# Minibinder variants against the Bacillota acetolactate synthase small subunit

Target sequence: MEQRHVLSVLVKNSSGVLSRVSGLFSRRGYNIDSLTVGRTEDEKISRMTIAIVGDNDTLEQVKKQLDKLEDVIKVIDLKNGNSVYRELVLIKVKADAEKRAAINEIVTIFRSKIIDVSVDTLTIELTGDESKISALIKLMEEYGVQELVRTGVTALERGDKTIRSH

Starting binder sequence: MTLMEQQIRVAQTYGRVLKKHHGISVSAKQVGERVLEVTIADKKKTVSKPKDFSDVPDLVMQTRFEDHIYEVLAEVLN

Modelled complex:
Amino acid sequence: MEQRHVLSVLVKNSSGVLSRVSGLFSRRGYNIDSLTVGRTEDEKISRMTIAIVGDNDTLEQVKKQLDKLEDVIKVIDLKNGNSVYRELVLIKVKADAEKRAAINEIVTIFRSKIIDVSVDTLTIELTGDESKISALIKLMEEYGVQELVRTGVTALERGDKTIRSH
Amino acid sequence: MTLMEQQIRVAQTYGRVLKKHHGISVSAKQVGERVLEVTIADKKKTVSKPKDFSDVPDLVMQTRFEDHIYEVLAEVLN
Repeated sequence: MEQRHVLSVLVKNSSGVLSRVSGLFSRRGYNIDSLTVGRTEDEKISRMTIAIVGDNDTLEQVKKQLDKLEDVIKVIDLKNGNSVYRELVLIKVKADAEKRAAINEIVTIFRSKIIDVSVDTLTIELTGDESKISALIKLMEEYGVQELVRTGVTALERGDKTIRSH
Repeated sequence: MTLMEQQIRVAQTYGRVLKKHHGISVSAKQVGERVLEVTIADKKKTVSKPKDFSDVPDLVMQTRFEDHIYEVLAEVLN
């Protein structure tokens, strides 16, 4: 069964590592929903979060292929139910003077922020998981979503384990 | 005020805002010793299961409760 999988990949921060990782997905035709990357507390090491769509056989193949890359230090599957997933979204919505109060009340109960105000728009910053983000976007459709940008998911395993502990 | 009473008040606040602006009702009521039933919109849903929260800080439990509301709301809206 096809489903969404979230992989976390610890890599050496060397020239060409992103190309090598993305090339692996491109050559094999894997469906990537998102890829995020950032440096860790060690500037020579980065962490990638890769959301893919596929069955369990596809996931295992991707994990094995990633493990073979010289620059890849560790690959783990961040399973739903045992992981926290977060994504930052910026949403620009149409808002005249009559709608601003309504939008602000909704933004408040979603623990989000209005980060820009113009004559006829508000820009909302929201961090959350897929359910929280989809719910806010759906509620904002009534006012008119003019544009939306999202970072892609980042994630950590729950509890006291780390990527290095296996 | 107990954690469960706080959670019911959170649901009431969400309900006032969502009802006023989108016509979506949110409420919660206690249906067992450690069980809340959350109702969102025009659906009846079984939404809370018993848990032992005696050793978990209230702040963490409140955050997780809010996340449950967003999950159910996402199901209603989609």

Every structure and binding outcome here is a computed prediction, and none has been checked by experiment.

## 1. Mutant Y14M

Q: Is the binder swap Y14M deleterious to binding?

A: No, it is predicted to be neutral. Y14, on the binder's first helix, rests against target I109 and hydrogen-bonds to its backbone. Methionine keeps the nonpolar contact without the bond, which suggests that the bond is dispensable. The starting design remains the reference, meaning the best design so far, on which each mutant is built and against which it is judged.

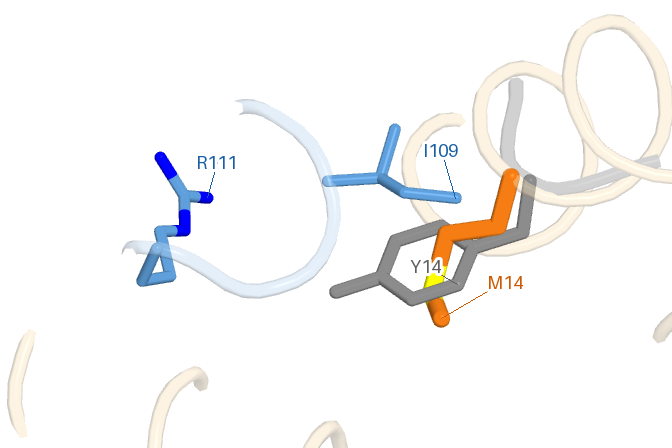
Y14M beside target I109 and R111, with the old side chain gray, the new one orange and target residues blue. Only one of the repeated predictions is pictured each time, with dashes for its possible hydrogen bonds; the text follows the consensus of the predictions, so the two can differ.

## 2. Mutant H22F, D67E

Q: What's the binding outcome of H22F with D67E?

A: A predicted improvement. On the first helix, F22 gives up histidine's hydrogen bond to target E142, stays against L139, E142 and Y143, and also reaches I106. On the second helix, the longer E67 turns a glancing contact with target R86 into a salt bridge. Elsewhere, binder E66 settles against target R111, while binder L18 leaves target L139. Either swap could explain the gain, and both enter the reference.

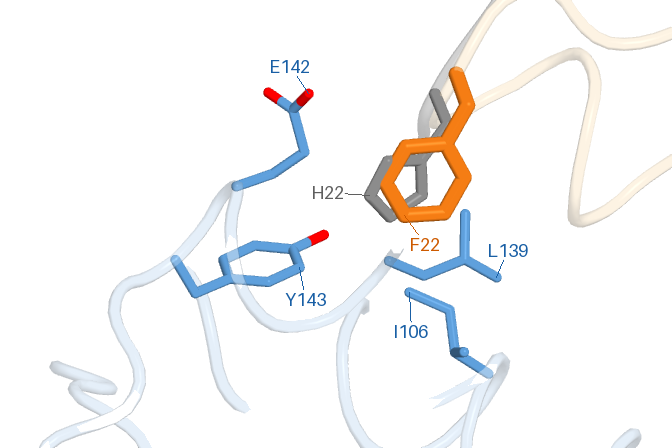
H22F among target I106, L139, E142 and Y143.

## 3. Mutant Y70F, E71F

Q: What's the effect of Y70F with E71F on binding?

A: Negative, as modelled. Without its hydroxyl, second-helix residue 70 cannot bond to the backbone of target I109, although the ring still meets F110 and K132. Binder residue 71 only grazes target S131 before and after. New salt bridges from binder E66 and E67 to target K132 and R158, respectively, apparently fail to compensate. Neither swap is kept.

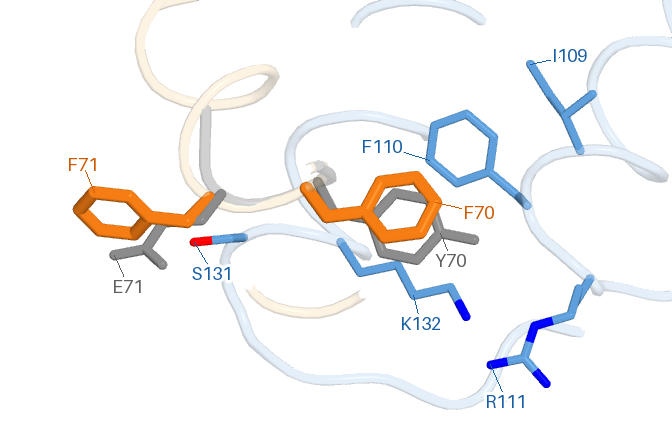
Y70F and E71F near target I109, F110, R111, S131 and K132.

## 4. Mutant V17Y, Y70F

Q: How would you summarise the binding consequence of V17Y with Y70F?

A: Greatly reduced predicted binding. In the reference, V17 on the first helix nestles against target E105, I106 and I109. Tyrosine may be too bulky there, and Y70F again removes a hydrogen-bonding hydroxyl. The mutant cannot be placed reliably on the target, so these explanations remain tentative.

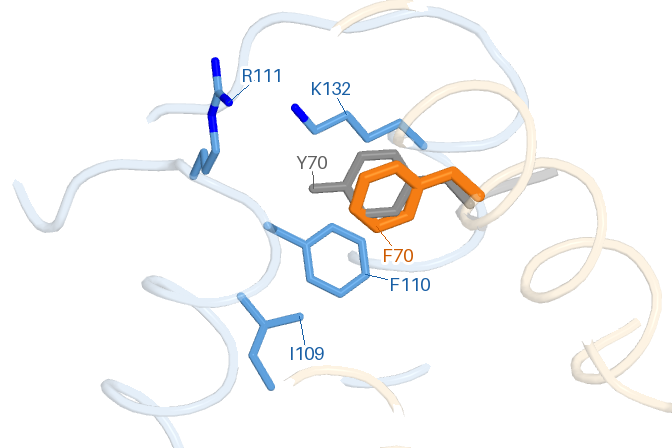
Y70F with target I109, F110, R111 and K132.

## 5. Mutant E66H, L73F

Q: Before I order E66H with L73F, does the pair hurt binding?

A: Yes, predicted binding suffers badly. Both swaps lie on the second helix. H66 still touches target R111 but loses the salt bridge. L73 fits against target F110 and A135, whereas F73 hardly reaches them, perhaps because the rigid ring fits poorly. A new hydrogen bond from binder Y70 to the backbone of target F110 does not rescue the pair.

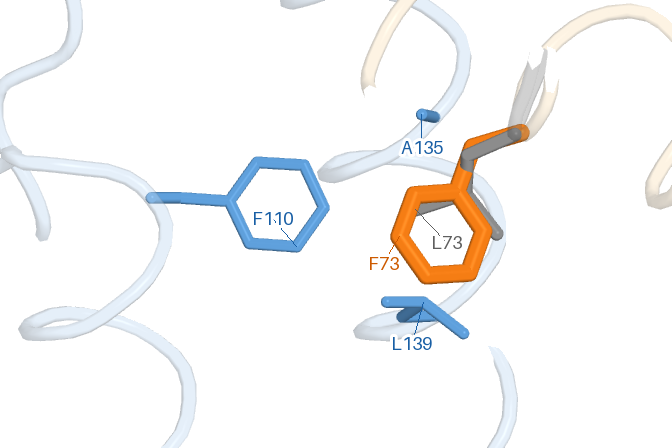
L73F beside target F110, A135 and L139.

## 6. Mutant H21F, L73I

Q: Is H21F with L73I deleterious to binding?

A: Yes, it is predicted to be strongly deleterious. On the first helix, F21 lies against target A102 and E105 but cannot make histidine's hydrogen bond to E105. Binder I73, branched nearer its backbone than leucine, keeps target A135 and loses F110. Binder F22 also slips off target Y143. The cost could come from either swap.

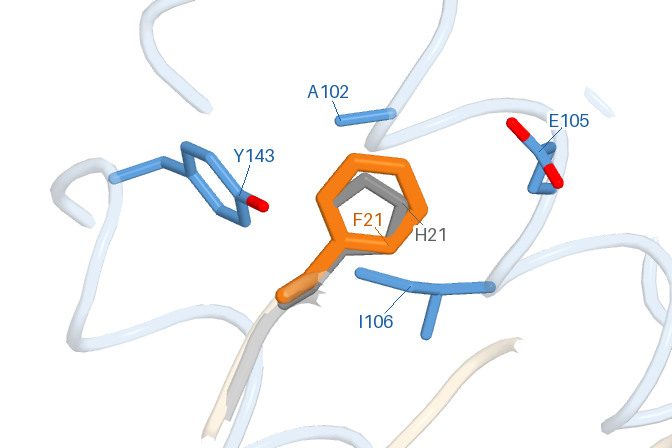
H21F among target A102, E105, I106 and Y143.

## 7. Mutant Y70P

Q: What's the binding outcome of Y70P?

A: A computed improvement. Proline keeps the contact with target K132 but abandons F110 and the hydrogen bond to I109. Binder Y14 now reaches target F110, possibly using space that the old ring has vacated. Proline usually strains a helix, and the contacts only partly explain the gain. Y70P joins H22F and D67E in the reference.

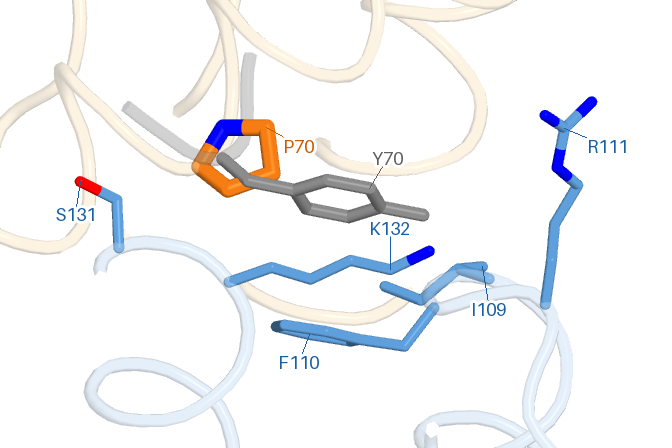
Y70P near target I109, F110, R111, S131 and K132.

## 8. Mutant Y14L, Q62H

Q: Briefly, what's the effect of Y14L with Q62H on binding?

A: Sharply negative, by prediction. In the reference, Y14 contacts target I109 and F110, while Q62 on the second helix only skims target R111. Leucine may be unable to replace the ring's reach now that binder residue 70 is small. However, the mutant has no dependable bound structure, and Q62H may contribute.

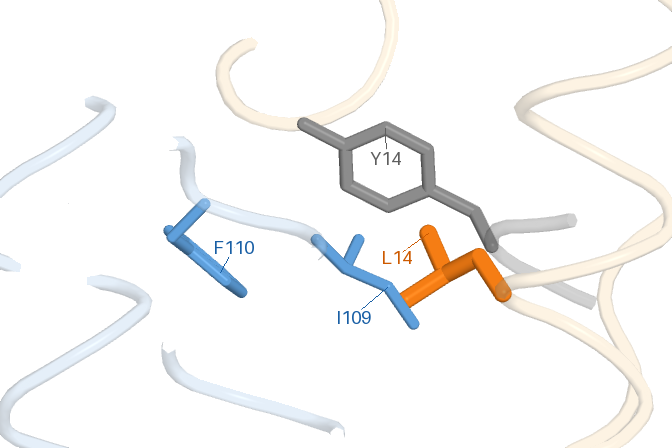
Y14L with target I109 and F110.

## 9. Mutant P70F

Q: How would you sum up the binding consequence of P70F?

A: Much weaker predicted binding. F70 lies against target F110 and K132, and binder Y14 loses its own contact with F110. One reading is that phenylalanine offers neither the room left by proline nor the hydrogen bond made by tyrosine. The reference keeps P70.

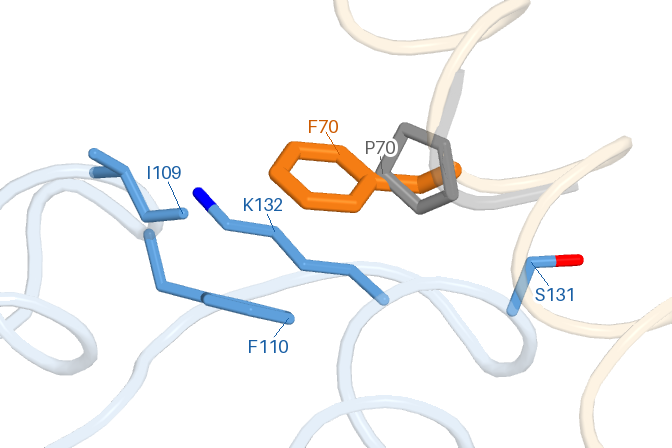
P70F near target I109, F110, S131 and K132.

## 10. Mutant F22W, I24L

Q: Before F22W with I24L goes on the order sheet, does it hurt binding?

A: Yes, binding is expected to suffer. W22 adds a contact with target M140 and hydrogen bonds to E142 and the L139 backbone. Binder loop residue 24 remains at the fringe of target L139. Meanwhile, binder L18, E66 and A74 lose close contact with target I109, R111 and S131, respectively. The larger ring may gain locally while shifting the rest of the interface, though its effect is not isolated.

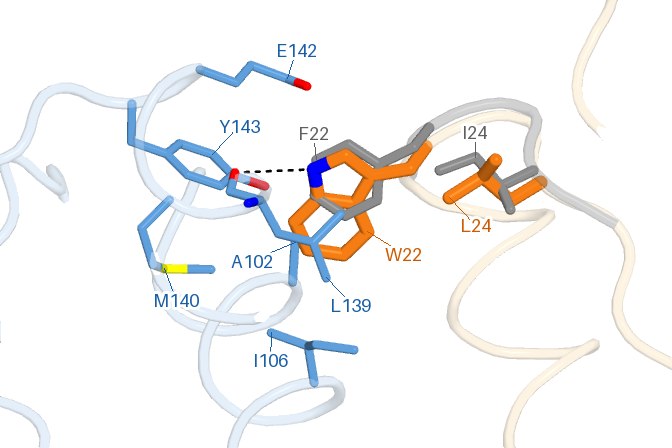
F22W and I24L among target A102, I106, L139, M140, E142 and Y143.

## 11. Mutant R64K

Q: Is R64K deleterious to binding?

A: Yes, severely so in the prediction. R64, on the second helix, sits near target R158, another positive charge, while K64 makes no lasting target contact. Binder R16 gains a salt bridge to target E105, and binder P70 reaches target F110. These changes look harmless or helpful, so the contacts do not explain the drop.

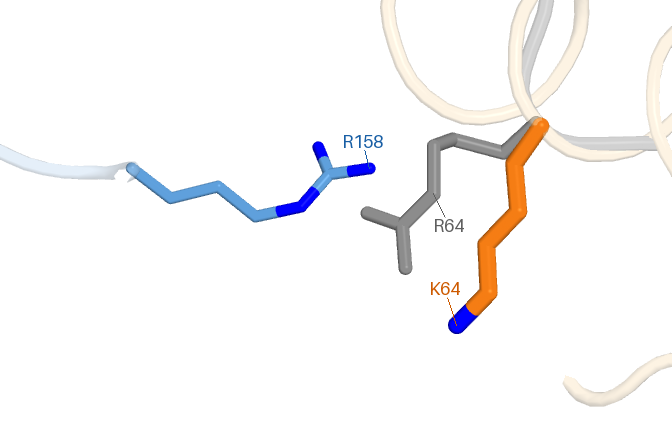
R64K with target R158.

## 12. Mutant E66I, L77D

Q: What's the binding outcome of E66I with L77D?

A: A large predicted reduction. Isoleucine cannot form the salt bridge that E66 makes with target R111. L77, near the end of the second helix, lies against target A135, K138 and L139, a largely nonpolar surface where a short, charged aspartate would probably be costly. No trustworthy model of the complex emerges to check either idea.

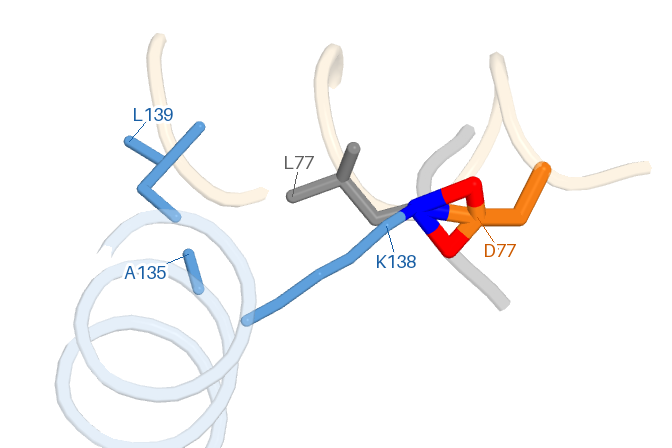
L77D with target A135, K138 and L139.

## 13. Mutant F22L, L77H

Q: In short, what's the effect of F22L with L77H on binding?

A: Strongly negative, as computed. L22 retains target L139 but loses I106, E142 and Y143. H77 retains target K138 but loses A135 and L139, and binder A74 leaves target S131. Thinner packing by both helices is a plausible cause.

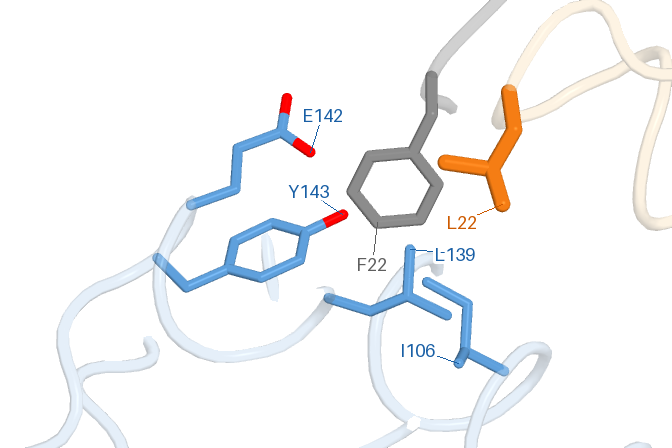
F22L among target I106, L139, E142 and Y143.

## 14. Mutant Q62A, R64Y

Q: What is the binding consequence of Q62A with R64Y, in summary?

A: Greatly reduced binding in the model. Neither new side chain keeps in touch with the target, whereas Q62 brushes target R111 and R64 sits near target R158. As with R64K, binder R16 gains a salt bridge to target E105. The contacts again leave the loss unexplained, though it fits a preference for arginine at binder position 64.

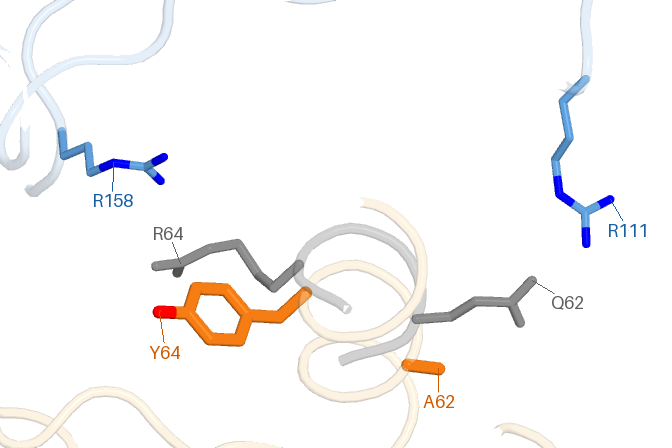
R64Y and Q62A with target R111 and R158.

## 15. Mutant F22E, L73G

Q: Before I order F22E with L73G, should I expect binding to suffer?

A: Yes, predicted binding falls steeply. F22E puts a negative charge where it could repel target E142. L73G removes the side chain that meets target A135, and flexible glycine tends to destabilise helices. Both are possible causes, but the mutant's placement on the target is too uncertain to reveal its contacts.

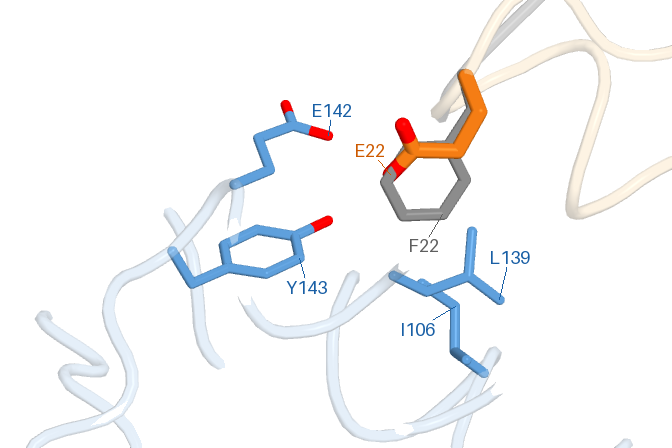
F22E with target I106, L139, E142 and Y143.

## 16. Mutant F22D, N78E

Q: Is F22D with N78E deleterious to binding?

A: No, the pair is predicted to be neutral. D22 loses the ring's packing and sits near the like charge of target E142. E78, at the binder's tip, makes only faint contact with target K138. Binder L18 regains target L139, while binder Y14 loses target F110. The contacts do not readily explain this tolerance, and the reference is unchanged.

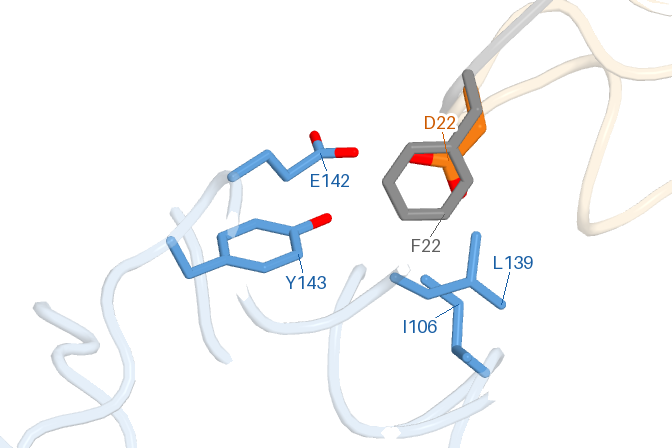
F22D among target I106, L139, E142 and Y143.

## 17. Mutant F22K, P70Y

Q: What's the binding outcome of F22K with P70Y?

A: A predicted improvement. The hydrocarbon stem of K22 lies along target I106, L139 and Y143, while its charged tip forms a salt bridge with E142 and a hydrogen bond to the L139 backbone. Y70 recovers its bond to the backbone of target I109 and replaces binder Y14 against target F110. Both swaps enter the reference.

This design differs from mutant 2 only at position 22. The successive gains since then suggest that lysine suits the site better than phenylalanine when Y70 is present.

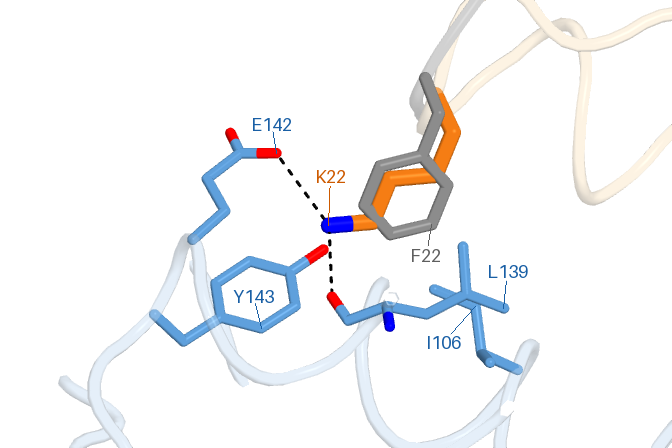
F22K among target I106, L139, E142 and Y143.

## 18. Mutant Y14F

Q: What's the effect of Y14F on binding?

A: Neutral, as predicted. F14 stays against target I109 and loses the hydrogen bond to its backbone. This echoes Y14M and suggests that nonpolar contact is enough here, at least alongside binder Y70. The reference keeps Y14.

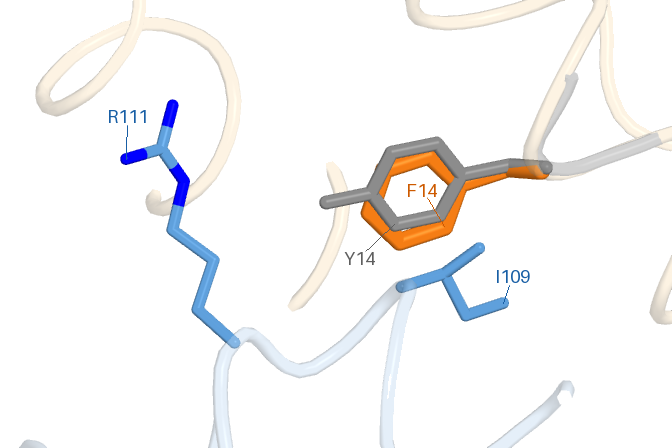
Y14F beside target I109 and R111.

## The best design

Mutant 17 is the best design overall, with a confidently modelled interface and far better predicted binding than the start. Its net swaps are H22K and D67E, since position 70 has returned to tyrosine.

Final binder sequence: MTLMEQQIRVAQTYGRVLKKHKGISVSAKQVGERVLEVTIADKKKTVSKPKDFSDVPDLVMQTRFEEHIYEVLAEVLN

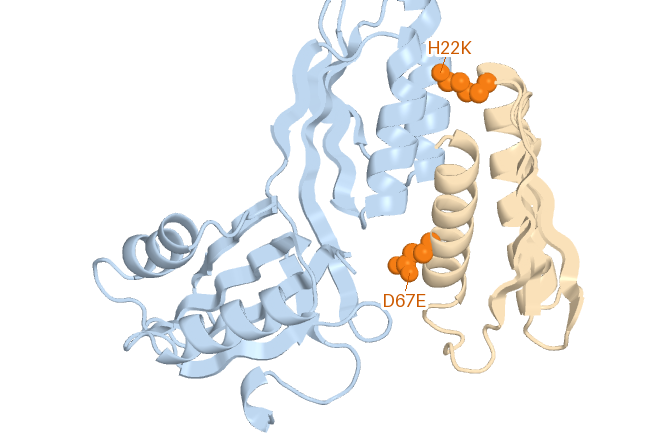
The whole final complex, with the target pale blue, the binder pale orange and the side chains that differ from the start as orange spheres.

## What this target wants from a binder

The predictions favor two helices that cover the target's nonpolar I106, I109, F110, A135 and L139. Binder V17, L18, L73 and L77 supply aliphatic side chains, while position 14 accepts tyrosine, phenylalanine or methionine alongside Y70. Position 70 does well with tyrosine or proline in the backgrounds tried.

Around that core, the models favor complementary polar groups. Binder K20 and H21 face target E105, binder E66 pairs with target R111, and binder E67 reaches target R86. Lysine appears best at position 22, probably because it combines nonpolar packing with a charge opposite to target E142. Arginine is favored at binder position 64 for reasons the contacts do not show.

The clearest things to avoid are lysine at 64 and phenylalanine at 70, each predicted to be very costly as a single swap. The predictions also disfavor mutants with bulkier rings at 17, 22 or 73, isoleucine or glycine at 73, polar residues at 77, or loss of the polar bonds at 21 and 66. Those warnings come from paired swaps, so each is less certain on its own.